# A minibinder against an Actinomycetes NAD-binding protein

The surface this binder covers is a mostly helical patch on an NAD-binding protein from an Actinomycetes bacterium. Alanines and glycines make one helix face fairly flat, with larger nonpolar side chains, loops and a few charges around it.

Target sequence: MVHMGDLGSGLIAKLARNVVQYGSWLAAFEGQRIAEAAGIELSKLAAVIRASDAKIGGASTLMFRPTVAPMGPDDHEGLVGAMRAAAELAQKDLATALQTAAQLGLELPGALVTQKYCDSIFGVGEVL

Starting binder: SKIAEGLLIFAEEALGESSDPEERELYKKIIRIIRKYLRDGTKSSSEVADELMEALSNNLKTKYNQLLYMVAKIIKAF

Predicted complex (target, then binder):
């Protein structure tokens, strides 16, 4: 009998990793679009991003919860509060970035989706 | 910083639930760092996040400590 679960699970894990990788490259592309349009050297932006990644991680920073389901009444109040505050700050920062991009003549579709889903990203959204 | 306020509550809960002397000393240290930051205002959020990450870096075995560390990284990100 062929053990199809392990093979299927391995393929899904690879696909999940690829979604993270390519999604993060879109974010980097859009960040570079803003920087370039504003006259910032892309090598300087890259140095800032590499330093940040080395210190705090990148895409994996929020990957510590055992589920992506939103936190509920059984979750720690302090953690929920911290994540709500982080989601609010992220929404504000992305709004500013999108306004700046618009003034530079840029559309950032990845940033727009990110702003819309900040609550879900930080685990404080509604159950879908 | 509302993120740091949430983290303080989280660390206080961790202290209240812990009976391991080593964990209790860690959580007391984290609480002191956050409380000083919230009261004093002379340190940047980045400096406080660095102190928190350093305090937690040698004890990431429990899910609780991993979540505290994640929040410290998030504070540094902002």
């Amino acid at each position: 009998m062929v053990h199809m679960g392990d093979l299927g699970s391995g393929l899904i894990a690879k696909l999940a990793r690829n979604v993270v990788q390519y999604g993060s490259w879109l974010a980097a592309f859009e960040g570079q679009r803003i920087a370039e349009a504003a006259g910032i050297e892309l090598s300087k932006l890259a140095a800032v991003i590499r330093a940040s990644d080395a210190k705090i991680g990148g895409a994996s920073t929020l990957m510590f919860r055992p589920t992506v389901a939103p936190m509920g009444p059984d979750d720690h109040e302090g953690l929920v509060g911290a994540m709500r505050a982080a989601a609010e700050l992220a929404q504000k920062d992305l709004a500013t970035a999108l306004q700046t991009a618009a003034q530079l003549g840029l559309e950032l579709p990845g940033a727009l989706v990110t702003q819309k889903y900040c609550d879900s990203i930080f685990g404080v959204g509604e159950v879908l | 910083s509302k993120i740091a306020e949430g983290l303080l509550i989280f660390a206080e809960e961790a202290l209240g639930e812990s009976s391991d002397p080593e964990e209790r000393e860690l959580y007391k240290k984290i609480i002191r760092i956050i409380r000083k930051y919230l009261r004093d205002g002379t340190k940047s959020s980045s400096e406080v996040a660095d102190e928190l990450m350093e305090a937690l870096s040698n004890n990431l075995k429990t899910k609780y400590n991993q979540l505290l560390y994640m929040v410290a990284k998030i504070i540094k990100a902002f």

The binder has 78 residues and four helices. Helix 1 lies along the target from His76 to Ala86, helix 4 covers target residues including Ile56, Leu62, Phe64 and Met83, and helix 3 reaches the target's Lys55. All structures and binding changes here are predictions, not measurements. Every mutation is in the binder, and each variant is built on and compared with the reference, the best design so far.

## 1. Positions 13 and 54

Changing glutamate 13 to tyrosine and glutamate 54 to aspartate is predicted to boost binding. Tyr13, in helix 1, rests against the target's His76 as the glutamate did, and position 54 has no lasting contact either way. The binder's Tyr64 leaves His76, but helix 4 gains contacts with the target's Phe64, Phe122 and Ile56 backbone, perhaps through a shift in seating. This variant becomes the reference.

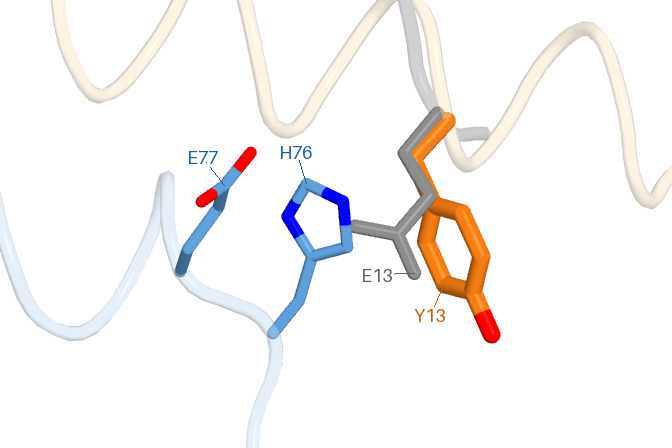
Glutamate 13 to tyrosine beside the target's His76 and Glu77, with the old side chain gray, the new one orange and target residues blue. Each close-up shows one of several predicted models, with close polar atoms joined by dashes; the text goes by what most predictions agree on, which may be fewer bonds.

## 2. Positions 74 and 78

With isoleucine 74 to tyrosine and phenylalanine 78 to asparagine, the modelled interaction gets much weaker, and no reliable placement emerges. In the reference, Ile74 sits against the target's Leu62, Met83 and Phe122, while the terminal Phe78 covers its Ala86, Leu89 and Ala90. Crowding the first site or putting an amide on the second could each spoil this nonpolar packing.

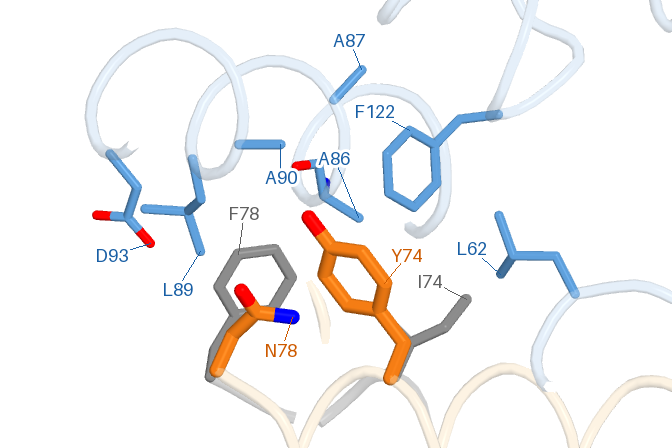
Isoleucine 74 to tyrosine and phenylalanine 78 to asparagine, overlaid on the reference pose near the target's Leu62, Ala86, Leu89 and Phe122.

## 3. Positions 13, 63, 64 and 74

Tyrosine 13 to glutamate, lysine 63 to proline, tyrosine 64 to histidine and isoleucine 74 to leucine together are predicted to diminish binding sharply. Glu13 hydrogen-bonds to the target's His76, but Pro63 loses the lysine's contact with target Pro66, and Leu74 no longer reaches Phe122. Position 64 stays out of steady contact. Proline may disturb helix 4, though four mutations leave the cause open.

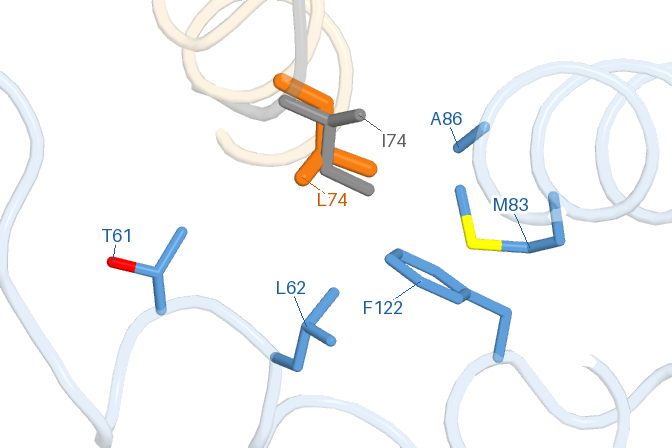
Isoleucine 74 to leucine among the target's Leu62, Met83 and Phe122.

## 4. Positions 67 and 71

The modelled interaction is far weaker after leucine 67 to serine and valine 71 to isoleucine. Leu67 grazes the target's Phe64, Arg65 and Leu79, whereas serine skims only Phe64. Ile71 meets target Leu79, Ala82 and Met83 more fully than valine, yet the binder's Met70 comes away from Leu62 and Met83. Packing gained in one place may cost packing next door.

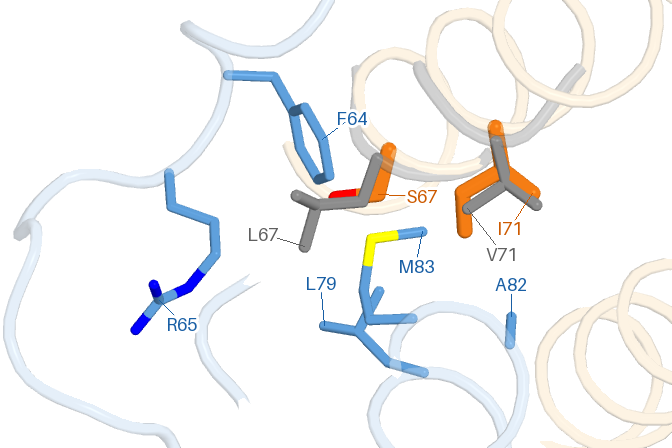
Valine 71 to isoleucine and leucine 67 to serine, facing the target's Phe64, Leu79 and Met83.

## 5. Positions 69 and 78

Mutating tyrosine 69 to phenylalanine and phenylalanine 78 to glutamine is predicted to diminish binding greatly, leaving the pose uncertain. Position 69, which lies against the target's Phe64 in the reference, loses only a hydroxyl. Position 78 again trades a ring for an amide over nonpolar surface, making it the likelier cause.

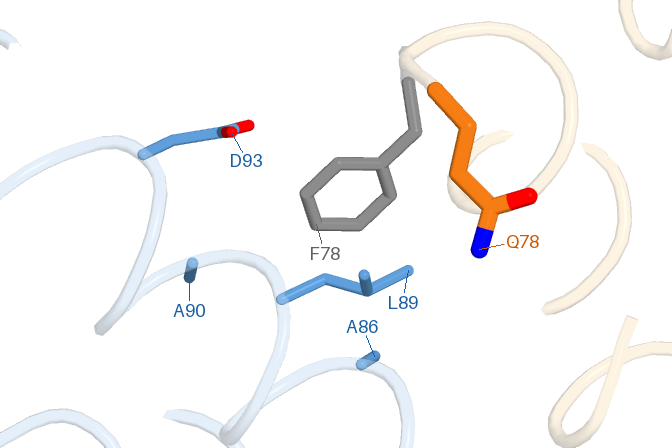
Phenylalanine 78 to glutamine, overlaid on the reference pose by the target's Ala86, Leu89 and Ala90.

## 6. Positions 2 and 67

Lysine 2 to glutamine with leucine 67 to proline makes the modelled interaction weaker. Position 2 only brushes the target before and after. Pro67 settles against the target's Phe64 but gives up Arg65 and Leu79. As in variant 4, the binder's Tyr69 and Met70 lose contacts, suggesting that Leu67 helps seat its neighbours.

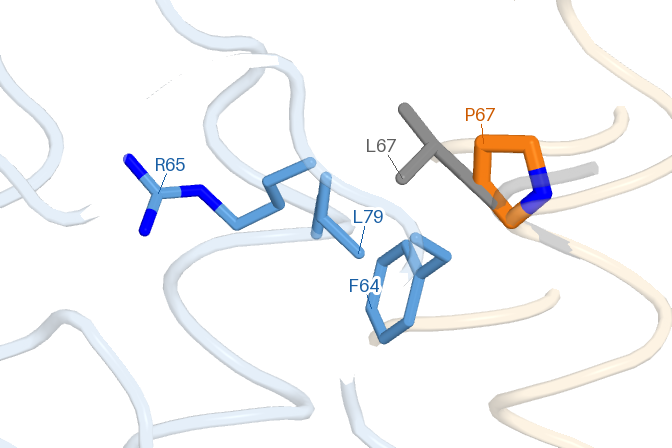
Leucine 67 to proline near the target's Phe64, Arg65 and Leu79.

## 7. Positions 42 and 63

Threonine 42 to leucine and lysine 63 to proline are predicted to diminish binding severely, and the complex cannot be modelled with confidence. Thr42 is a loop residue with no persistent target contact, while Lys63 leans on the target's Pro66. Both variants with Pro63 fare badly, plausibly because proline shortens the side chain and constrains the helical backbone.

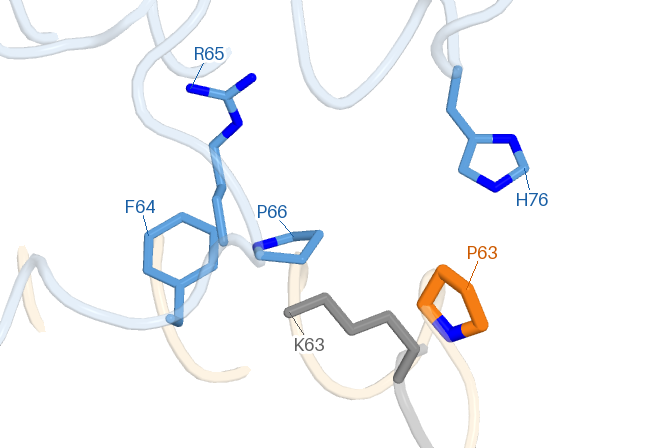
Lysine 63 to proline near the target's Phe64, Arg65 and Pro66.

## 8. Positions 9 and 10

When helix 1 takes isoleucine 9 to methionine and phenylalanine 10 to methionine, the modelled interaction gets weaker. Met9 keeps the target's Gly78 and adds Glu77, and Met10 retains the ring's partners His76, Gly78 and Leu79. Helix 4, however, loses contacts, including the hydrogen bond from Lys73 to the target's Ile56 backbone. Flexible methionines may position the binder less firmly.

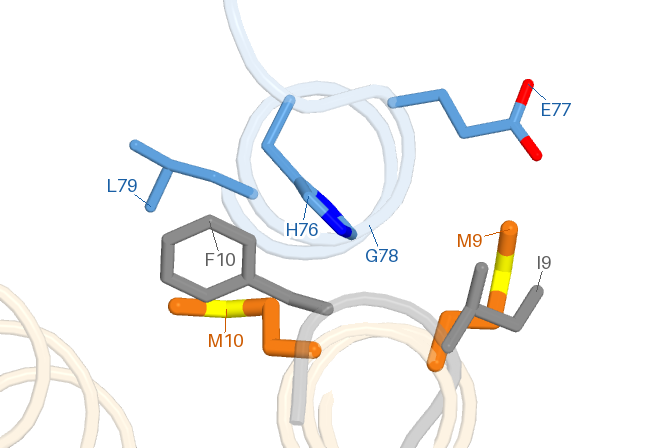
Phenylalanine 10 to methionine and isoleucine 9 to methionine against target residues His76 to Leu79.

## 9. Positions 3 and 70

Isoleucine 3 to leucine plus methionine 70 to leucine is predicted to diminish binding markedly, with no trustworthy pose. In the reference, Ile3 covers the target's Ala85, Ala86 and Leu89, and Met70 fits among its Leu62, Phe64, Arg65 and Met83. Both positions stay hydrophobic, so shape probably matters at one or both.

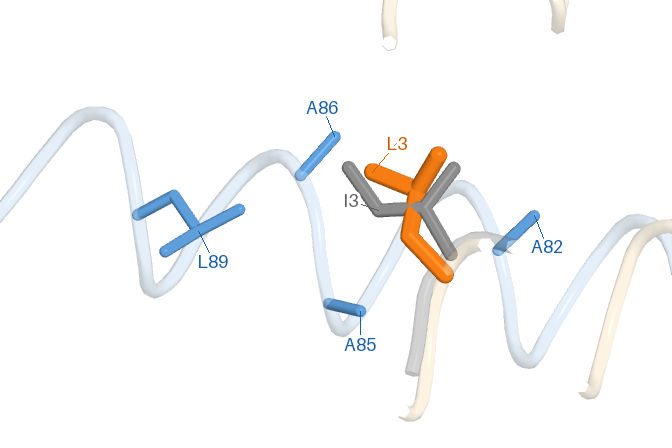
Isoleucine 3 to leucine beside the target's Ala85, Ala86 and Leu89.

## 10. Positions 6 and 13

With glycine 6 to asparagine and tyrosine 13 to glutamate, the modelled interaction gets stronger. Glycine hardly meets the target, whereas Asn6 lies against its Gly81 and Ala82, apparently filling space over these small residues. Glu13 keeps contact with target His76 and hydrogen-bonds to the backbone of Glu77 and Gly78, despite Glu77's like charge. The binder's Glu17 and Tyr64 also gain hydrogen bonds to His76, although Ile74 loses target Phe122. Both mutations pass into the new reference.

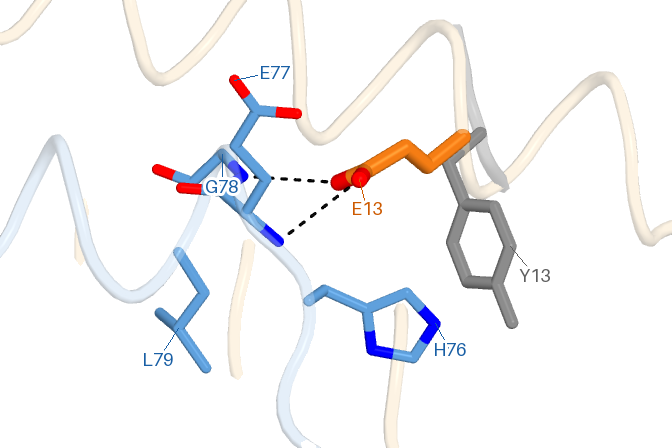
Tyrosine 13 to glutamate beside the target's His76, Glu77 and Gly78.

## 11. Positions 3, 17, 64 and 71

Combining isoleucine 3 to alanine, glutamate 17 to aspartate, tyrosine 64 to methionine and valine 71 to threonine is predicted to diminish binding substantially. Ala3 merely grazes the target's Ala85, and Thr71 loosens the contact with Ala82. Neither Asp17 nor Met64 keeps its hydrogen bond to target His76, and the binder's Asp50 loses its salt bridge to Lys55. The cost cannot be assigned to one mutation.

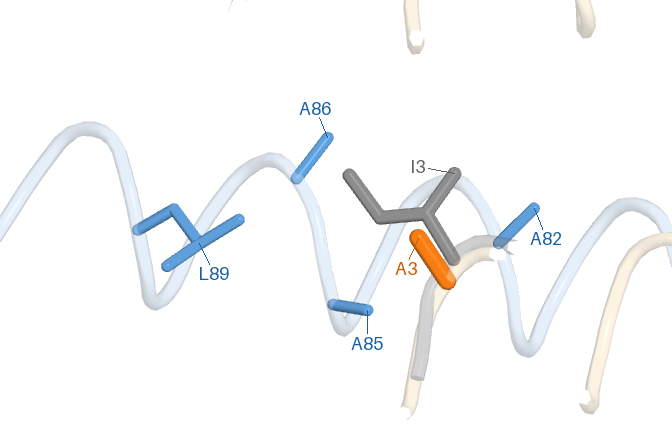
Isoleucine 3 to alanine over the target's Ala85, Ala86 and Leu89.

## 12. Positions 6 and 53

The modelled interaction weakens with asparagine 6 to glycine and methionine 53 to isoleucine. Gly6 gives up the snug contact with the target's Gly81 and Ala82. In helix 3, Ile53 keeps target Lys55 but loses Ile56. Both changes remove packing, consistent with a benefit from Asn6 without isolating it.

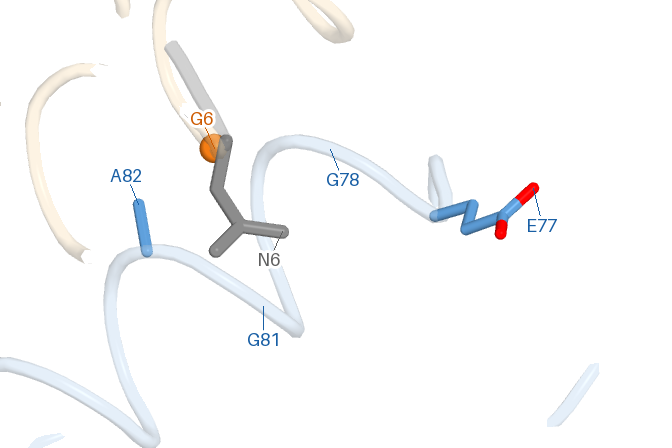
Asparagine 6 to glycine above the target's Gly78, Gly81 and Ala82.

## 13. Positions 17, 50, 64 and 71

Glutamate 17 to leucine, aspartate 50 to tryptophan, tyrosine 64 to lysine and valine 71 to leucine make the modelled interaction much weaker, and the binder's placement becomes doubtful. The mutations replace two hydrogen-bond partners of the target's His76, remove the acid paired with its Lys55 and add bulk over its Ala82. Any of these could contribute.

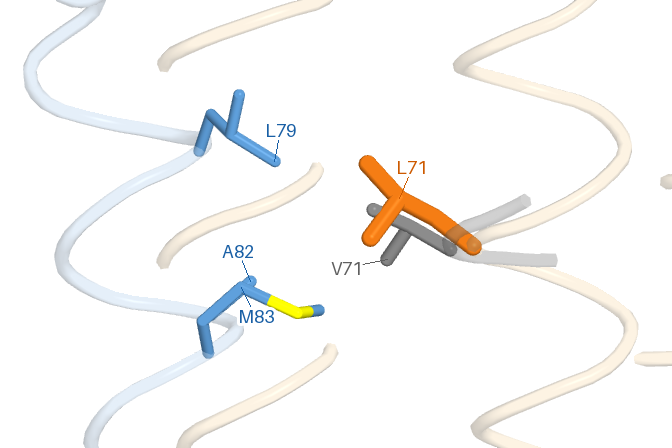
Valine 71 to leucine facing the target's Leu79, Ala82 and Met83.

## 14. Positions 2 and 13

Lysine 2 to arginine and glutamate 13 to asparagine leave predicted binding essentially unchanged. Arg2 preserves the lysine's salt bridge to the target's Glu88 and adds contact with Ala85. Asn13 drops the backbone hydrogen bonds and scarcely reaches target His76, which also loses its bond to the binder's Glu17. Relief of repulsion from target Glu77 may help offset this. The reference stays.

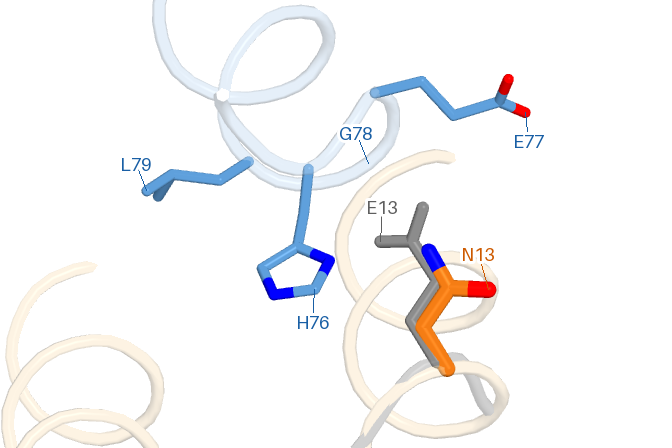
Glutamate 13 to asparagine near the target's His76, Glu77 and Gly78.

## 15. Positions 6, 34, 64 and 76

Asparagine 6 to arginine, isoleucine 34 to leucine, tyrosine 64 to histidine and lysine 76 to tyrosine are predicted to diminish binding. Arg6 still covers the target's Gly81 and Ala82, His64 still bonds to its His76, and Tyr76 keeps its Lys55 and Ile56. Position 34, in helix 2, has no steady target contact. These contacts do not explain the decline.

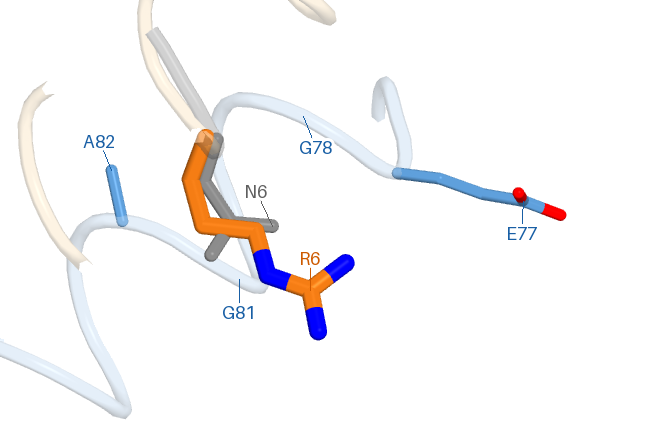
Asparagine 6 to arginine over the target's Gly81 and Ala82.

## 16. Positions 6 and 78

After asparagine 6 to glycine and phenylalanine 78 to glutamine, the modelled interaction is far weaker. Gly6 again makes only glancing contact. Gln78 hydrogen-bonds to the target's Ala86 backbone but loses Ala90, and the binder's Ile3 slips off target Leu89. The drop exceeds that of variant 12, which also has Gly6, suggesting that a hydrogen bond poorly replaces the ring.

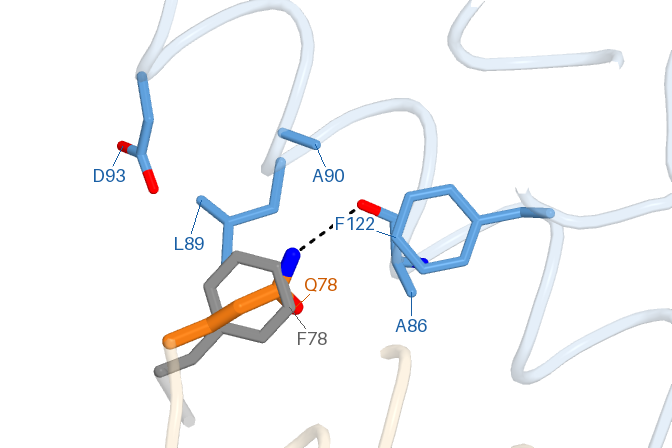
Phenylalanine 78 to glutamine beside the target's Ala86, Leu89 and Ala90.

## 17. Positions 16, 44, 64 and 66

Glycine 16 to alanine, serine 44 to threonine, tyrosine 64 to asparagine and glutamine 66 to arginine are predicted to boost binding. Arg66 lies against the target's Phe64, which glutamine only brushed, and arginine is well suited to aromatic faces. Asn64 gives up the hydrogen bond to target His76, while the binder's Glu17 gains packing there. Positions 16 and 44 make no steady contact, though alanine may stabilize helix 1. All four are kept, with individual contributions unresolved.

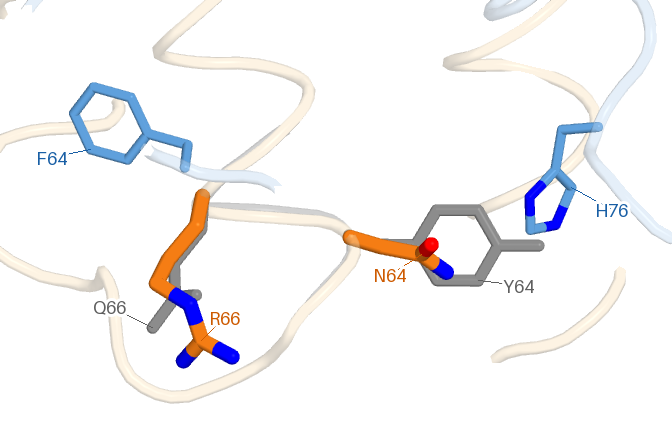
Tyrosine 64 to asparagine and glutamine 66 to arginine, with the target's Phe64 and His76.

## What the predictions favor

Variant 17 is the best design, with a confidently modelled interface and much stronger predicted binding than the start. It carries Asn6, Ala16, Thr44, Asp54, Asn64 and Arg66, with position 13 back at glutamate.

Final binder: SKIAENLLIFAEEALAESSDPEERELYKKIIRIIRKYLRDGTKTSSEVADELMDALSNNLKTKNNRLLYMVAKIIKAF

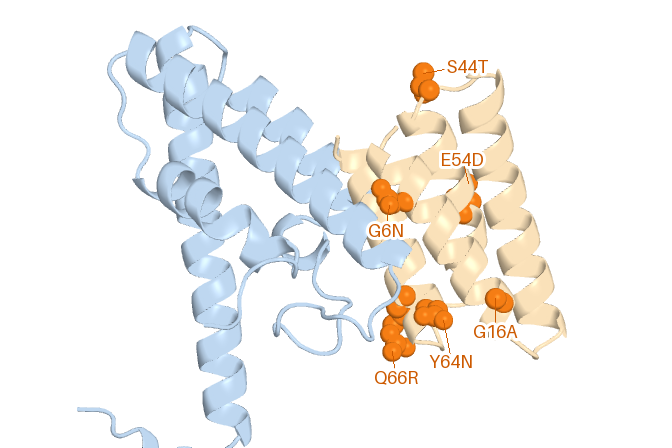
The final complex, with the target pale blue, the binder pale orange and side chains that differ from the start as orange spheres.

Since mutations always come in groups, these preferences are inferences. The predictions favor closely fitted nonpolar side chains: Phe78 and Ile3 over the target's Ala86 and Leu89, Met70 and Ile74 against its Leu62 and Met83, Phe10 and Leu67 by its Leu79, and a compact Val71 on its Ala82. A modest side chain such as Asn6 suits the flat surface at target Gly81 and Ala82.

At the edges, the favored design sets Arg66 and Tyr69 against the target's Phe64, Glu17 against its His76, and Asp50 and Met53 by its Lys55 and Ile56. Binder positions 13 and 64 are more permissive, and their hydrogen bonds appear dispensable.

The changes to avoid are amides at binder position 78, proline at 63 or 67 in helix 4, and a return to glycine at 6. Even conservative hydrophobic swaps deserve caution, because this surface appears to select for shape as well as nonpolar character.